Student: A tryptophan sits in a loop at the binding site of our target, a bacterial pyridoxamine 5'-phosphate oxidase N-terminal domain-containing protein.

The target is: MLEIDTNTEWGARVARRLRDETMIWLTTVSASGAPQPSAVWFLWYEGNVLIYSKPDMPKLRNIASNPAVALHFDGNGRGGDLVVISGKAELGPQTPPADEMPAYVEKYAPNIARNGWTAAQFAQMYSVALWVTPLRVRGH

The starting 94-residue minibinder is: SASYLGRMSEALRRRYRRGVFESLKDNLAVRGKDLSPALKRRLLRLLRQFRDAEITQKELRRRGRREIARERDSPGAEAFLRFYDRFFDALPFQ

Predicted complex (target, then binder):
């Protein structure tokens, strides 16, 4: 398990962003080697990153053929506040639906409601779980 | 993992379509109070066609927009059209 050193200013910032930010960029690699970034909701959970996807999305096919992924947050627009995570992705067919993950529901309830959804409806639509195991964190 | 996606694909698609259907149906009831009964009936028909895979999501959006726009002089229809567009704009995110 990758550990983030919260005794440093940068490590504390990484931990806070993983906890509090609602959007991250997930880059997956297609069968032909093309990097494909997509914006996703995510939950930092027990040292890993949980993502729920709609069925038939390219990211699902990509990680099935190549588990190597990157995650990055938006920076500050001036080349600072950078967090980039290299990791390994896998499908999580044993993962509970999103509405049965209390931490996920708590984090995303405002966003789900704003879109006109209930948590159950979100979970029904975004029913494919995937997990990213972080291997390395970089940035400044 | 690829095998899992293949075996479950149709069940996952049905689940997705039902989720979209239930959400739009519930929102039509709550947000569509000022829409004409005829418009609500036409929209419900489109929603059922999508649930049953008789039309695509793209067609549901296109045809639903067209139906709502026919009543655009109503403030209720204008507001519902904005919600309808926002609903579909949110689905590709994530």
């Amino acid at each position: 398990m990758l550990e983030i050193d919260t005794n440093t200013e940068w490590g504390a910032r990484v931990a806070r962003r993983l906890r509090d930010e609602t959007m991250i960029w997930l880059t997956t690699v297609s069968a032909s080697g093309a990097p494909q970034p997509s914006a996703v909701w995510f939950l930092w959970y027990e040292g890993n990153v949980l993502i729920y996807s709609k069925p038939d999305m390219p990211k699902l096919r990509n990680i099935a053929s190549n588990p190597a992924v990157a995650l990055h947050f938006d920076g500050n627009g001036r080349g600072g506040d950078l967090v980039v995570i290299s990791g390994k992705a896998e499908l999580g067919p044993q993962t509970p639906p999103a509405d049965e993950m209390p931490a996920y529901v708590e984090k995303y309830a405002p966003n789900i409601a704003r879109n006109g959804w209930t948590a159950a409806q979100f979970a029904q639509m975004y029913s494919v779980a995937l997990w990213v195991t972080p291997l390395r964190v970089r940035g400044h | 993992s690829a095998s899992y996606l293949g075996r479950m694909s149709e069940a996952l698609r049905r689940r997705y379509r039902r989720g979209v259907f239930e959400s739009l149906k519930d929102n039509l009831a709550v947000r569509g109070k000022d829409l004409s009964p005829a418009l609500k009936r036409r929209l419900l028909r489109l929603l059922r066609q999508f649930r049953d895979a008789e039309i695509t999501q793209k067609e549901l959006r296109r045809r639903g927009r067209r139906e709502i726009a026919r009543e655009r002089d109503s403030p209720g229809a204008e507001a519902f059209l904005r919600f309808y567009d926002r609903f579909f704009d949110a689905l590709p995110f994530q």

How should I read what happens around that tryptophan, W117?

Tutor: Every structure and outcome here is a computational prediction, not an assay result. Residues belong to the binder unless I call them the target's.

Student: Would G19T/R31T/Q94Y bind better or worse than the start?

Tutor: Far worse, by prediction. G19 and R31 in helix 1 originally graze the target, while terminal Q94 rests on target V40 and Y126 and hydrogen-bonds to the target's Y52 backbone. The candidate has no reliable pose, so no single substitution can be blamed.

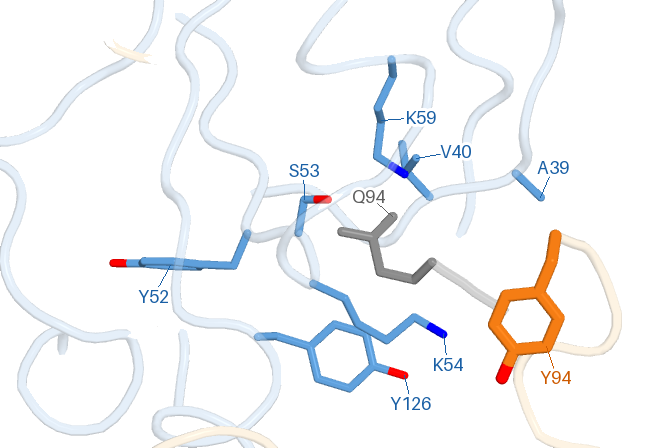
Q94Y on the earlier pose near target V40, Y52 and Y126, with the old side chain gray, the new orange and target residues blue. These views use one predicted model apiece and draw its polar contacts as dashes; a bond that most other predictions lack is treated as absent in the text.

Student: Would D26N/R86T raise or lower binding?

Tutor: It is expected to lower it sharply. D26 in helix 1 hydrogen-bonds to target Q121, and R86 in helix 4 brushes target R114. Losing either charge may matter, but the candidate cannot be placed confidently.

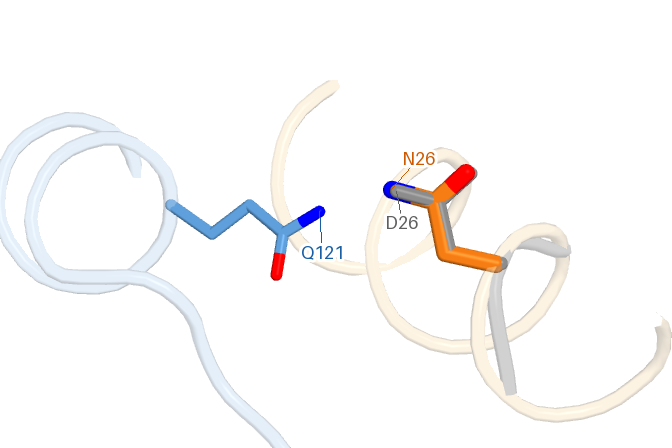
D26N on the earlier pose, beside target Q121.

Student: If built, would L5F/S23Q/Q94Y beat the start?

Tutor: Probably not; it is predicted to fall far short. Besides changing Q94, it alters loop residue L5, which lies against target L60 and L91, and S23 in helix 1, which hydrogen-bonds to the target's G116 backbone. Larger side chains might crowd the interface, though no dependable pose confirms that.

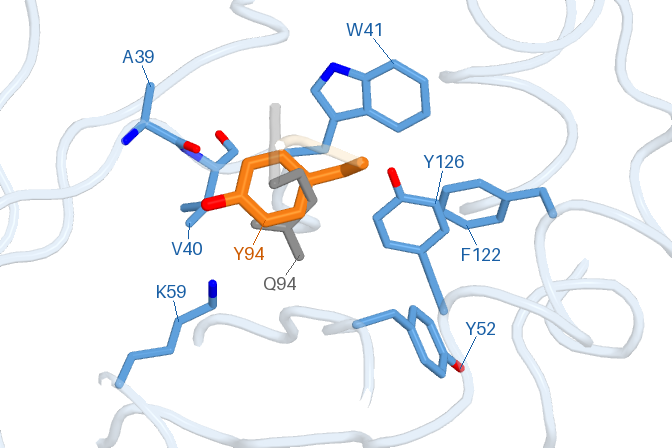
Q94Y on the earlier pose, near target V40, W41 and Y126.

Student: Would Y16K/R18T/D26N make the binder better?

Tutor: Probably not; it looks far worse, with no convincing pose. Helix 1 gives up the Y16 ring against target K54, P55 and M125, the arginine grazing target Q124, and the aspartate bonded to target Q121. Both candidates containing D26N fare badly, but neither isolates it.

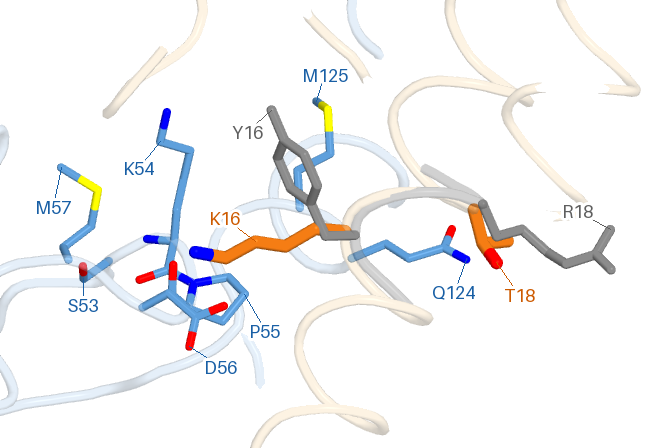
Y16K and R18T on the earlier pose, near target K54, P55, Q124 and M125.

Student: Is E22S predicted to bind more strongly?

Tutor: Yes, it appears so. The glutamate in helix 1 hardly engages target Q121, whereas serine hydrogen-bonds to it. A short hydroxyl side chain probably meets that amide more easily. Although F93 loses a backbone hydrogen bond to target Y126, this becomes the current lead.

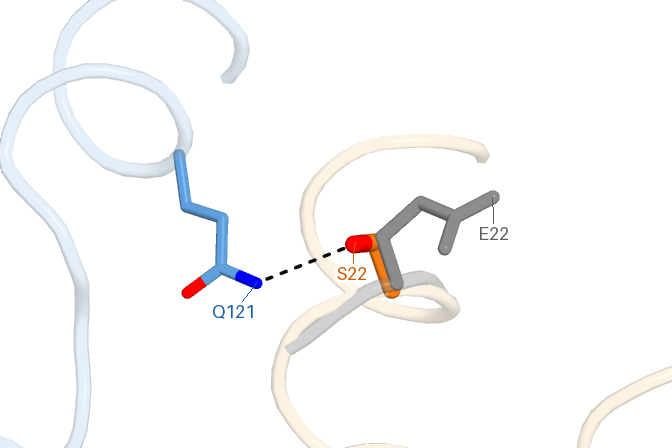
E22S beside target Q121.

Student: Would R13Y bind better or worse than the current lead?

Tutor: Far worse, in the prediction. R13 in helix 1 forms a salt bridge with target D56. Neutral tyrosine cannot replace that pairing, and no reliable pose emerges, suggesting the bridge is an anchor.

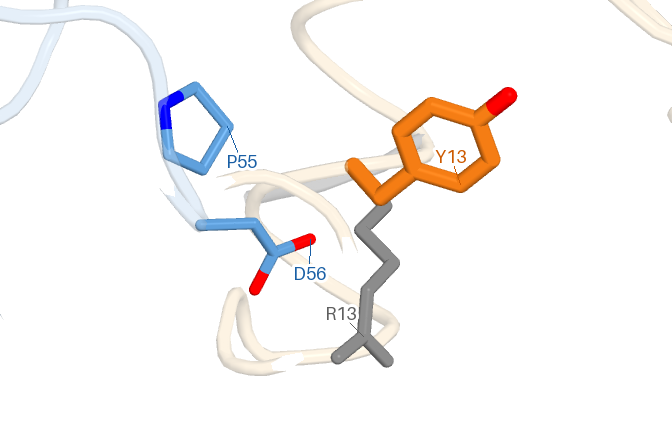
R13Y on the earlier pose, near target P55 and D56.

Student: Would M8A/S23A/I68L raise or lower predicted binding?

Tutor: Raise it, most likely, and all three carry forward. Loop position 8 and position 68 in helix 3 have no lasting target contact before or after. Position 23 loses its hydrogen bond to target G116, keeping only light contact, and Q94 loses one to the target's W41 backbone. The contacts don't explain the gain.

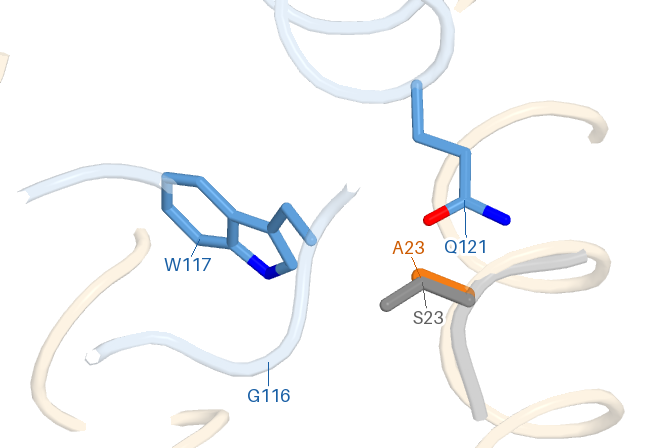
S23A near target G116, W117 and Q121.

Student: If built, would R45A beat the current lead?

Tutor: Probably not; they're predicted to be even. Neither residue at this helix 2 position holds the target. S22 and A23 gain contacts with target Q121, but the lead stays.

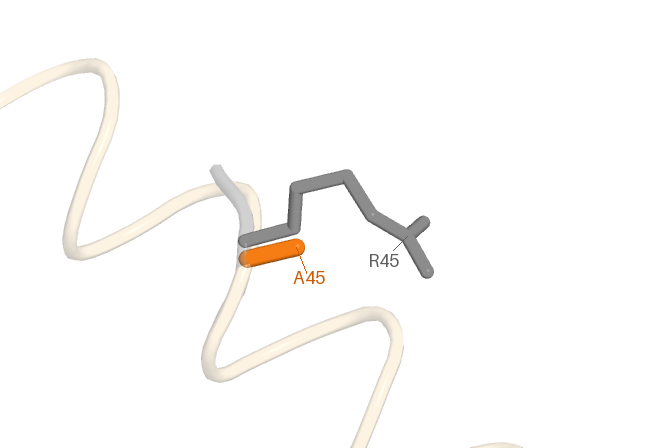
R45A, with no target residue close enough to draw.

Student: Would R66A/P92E improve the binder?

Tutor: Probably, yes, and both join the current lead. Position 66 in helix 3 stays off the interface, while position 92 in helix 4 only skims target K54 either way. Binder L91 gains packing against target M125, as Y4 and L5 lose theirs against target P93 and L60. Glutamate might attract the lysine, but neither substitution is tested alone.

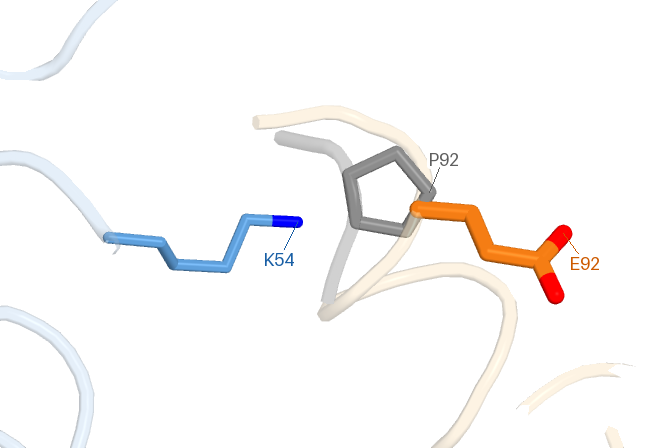
P92E beside target K54.

Student: Is K58A predicted to bind more strongly?

Tutor: No, it appears comparable and isn't kept. Neither lysine nor alanine at this helix 3 position makes lasting target contact.

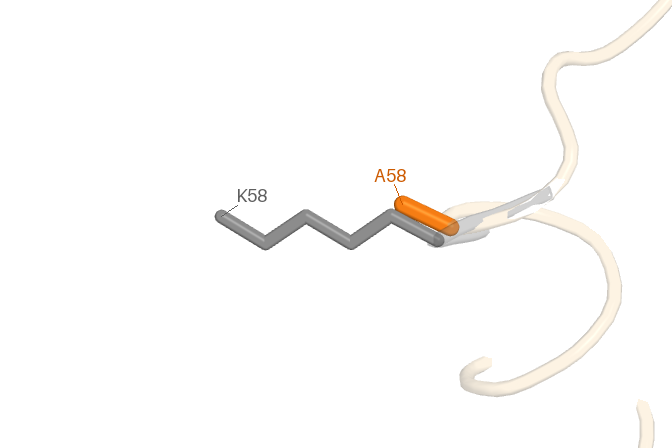
K58A, with no target residue within drawing range.

Student: Would A8I/R45A/E92D bind better or worse?

Tutor: Neither; the prediction is about the same. In the current lead, A8 rests on target P55, a contact isoleucine loses. Position 45 stays uninvolved, and aspartate skims target K54 as glutamate does. Y4, L5 and L12 regain packing against target P93, L60 and V128, perhaps compensating. Nothing carries forward.

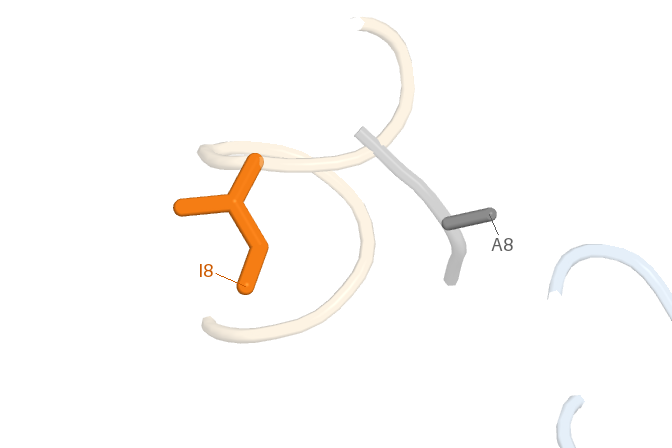
A8I, with the old binder laid onto the new pose and no target residue nearby.

Student: Would A8L/S22E/A90P raise or lower binding?

Tutor: It is expected to lower it greatly. Position 8 leaves target P55, position 22 loses its hydrogen bond to target Q121, and position 90 loses its snug fit against target N115 and W117. The pose shifts, and binder L91 loses its hold on target K54, W117 and M125. Proline may distort helix 4, but S22E also reverses an earlier gain.

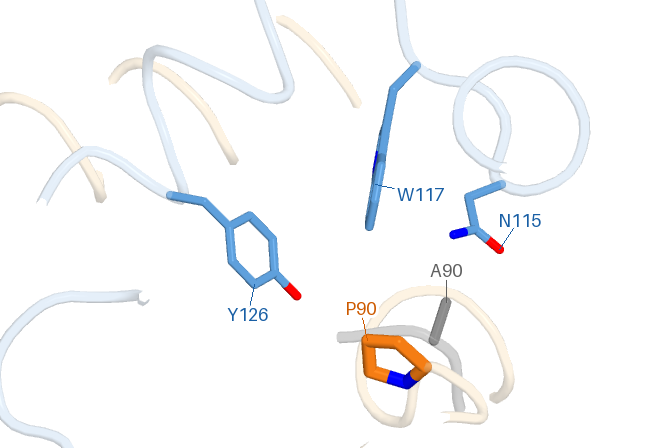
A90P near target N115, W117 and Y126.

Student: If built, would A8H/Y16Q beat the current lead?

Tutor: Probably not; they're modelled as even, so the lead stands. Histidine loses alanine's contact with target P55. Glutamine keeps tyrosine's contacts with target P55 and M125, though not K54, so an aromatic ring seems dispensable here.

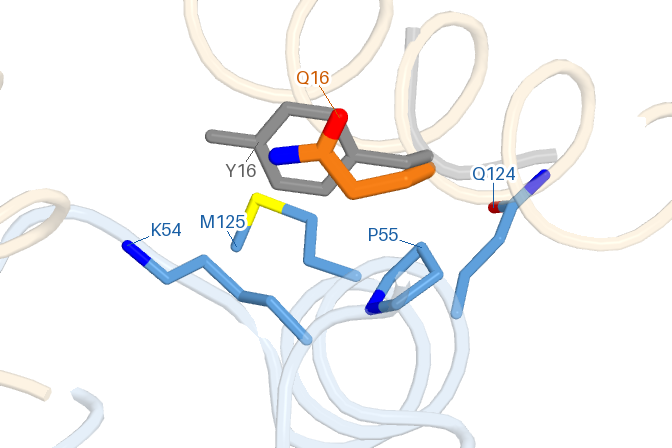
Y16Q near target K54, P55 and M125.

Student: Would G6F/R15Q make the binder better?

Tutor: Probably not; it looks unchanged, and neither is kept. Loop residue G6 only grazes target R61, while phenylalanine settles against target L60, L91 and V128. In helix 1, glutamine preserves arginine's hydrogen bond to the target's Q124 backbone but loses target S127. Gains and losses may cancel, or both may be minor.

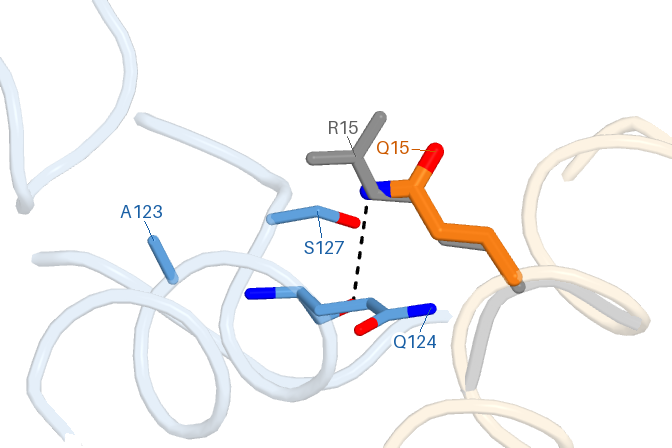
R15Q near target A123, Q124 and S127.

Student: Is A8Y/L91M predicted to bind more strongly?

Tutor: No, it appears comparable, leaving the lead in place. Position 8 again loses target P55. In helix 4, methionine retains leucine's backbone hydrogen bond to target K54 and its packing against target W117 and M125, though not Y126. Another aliphatic side chain seems acceptable.

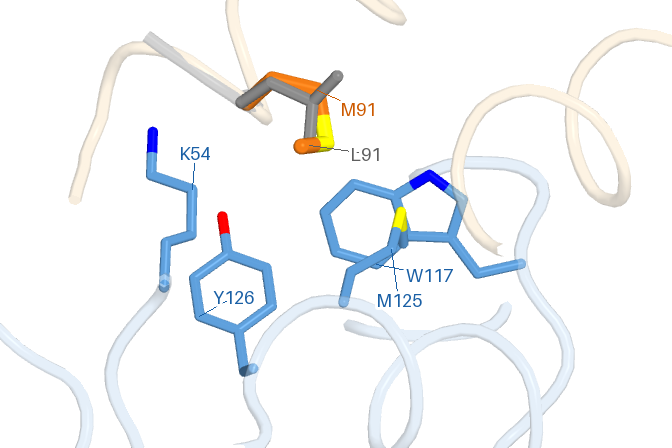
L91M among target K54, W117, M125 and Y126.

Student: Would N27E/L91F/Q94L bind better or worse?

Tutor: Far worse, as computed. Position 27 in helix 1 loses its hydrogen bond to the target's G116 backbone, plausibly because glutamate lacks asparagine's donor group. Phenylalanine keeps position 91's contacts, and position 94 goes from glancing contacts to packing against target W41, W117 and Y126. The lost bond is a suspect, but isn't isolated.

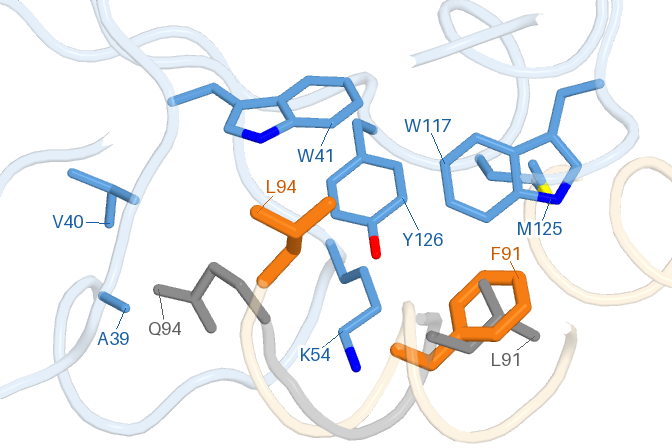
Q94L and L91F near target W41, K54, W117 and Y126.

Student: Would A2E/S74Q raise or lower binding?

Tutor: Neither; predicted binding is about the same. Both lie in loops. Position 2 gives up faint contact with target A64 and L91, and position 74 has no lasting contact either way.

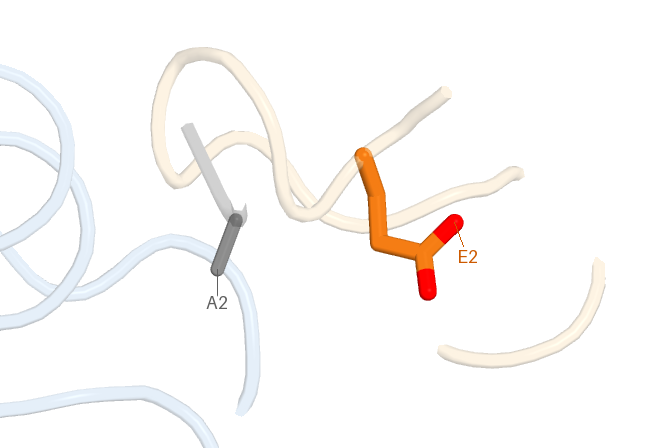
A2E, with the old binder laid onto the new pose and no target residue nearby.

Student: Which design comes out best?

Tutor: The one carrying M8A/E22S/S23A/R66A/I68L/P92E, predicted to be far better than the start, with a confidently modelled interface.

Its sequence is: SASYLGRASEALRRRYRRGVFSALKDNLAVRGKDLSPALKRRLLRLLRQFRDAEITQKELRRRGRAELARERDSPGAEAFLRFYDRFFDALEFQ

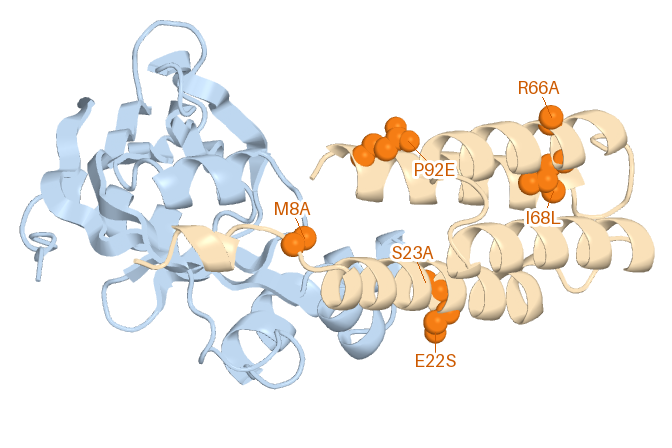
The final complex, with the target pale blue, the binder pale orange and side chains that differ from the start as orange spheres.

Student: What does this target want from a binder?

Tutor: The predictions favor an interface carried by helices 1 and 4. Helix 1 offers positive R13 to target D56, small polar S22 and acidic D26 to target Q121, and hydrogen-bonding side chains at 15 and 27 to the backbones of target Q124 and G116. Tyrosine or glutamine at 16 covers target P55 and M125, and alanine suffices at 23.

Helix 4 surrounds target W117 with hydrophobic residues: aromatic F87, small A90, and leucine or methionine at 91, whose backbone bonds to target K54.

The predictions argue most directly against tyrosine at 13 and glutamate at 22. D26N, N27E, A90P and Q94Y also deserve caution, though each appears only alongside other substitutions.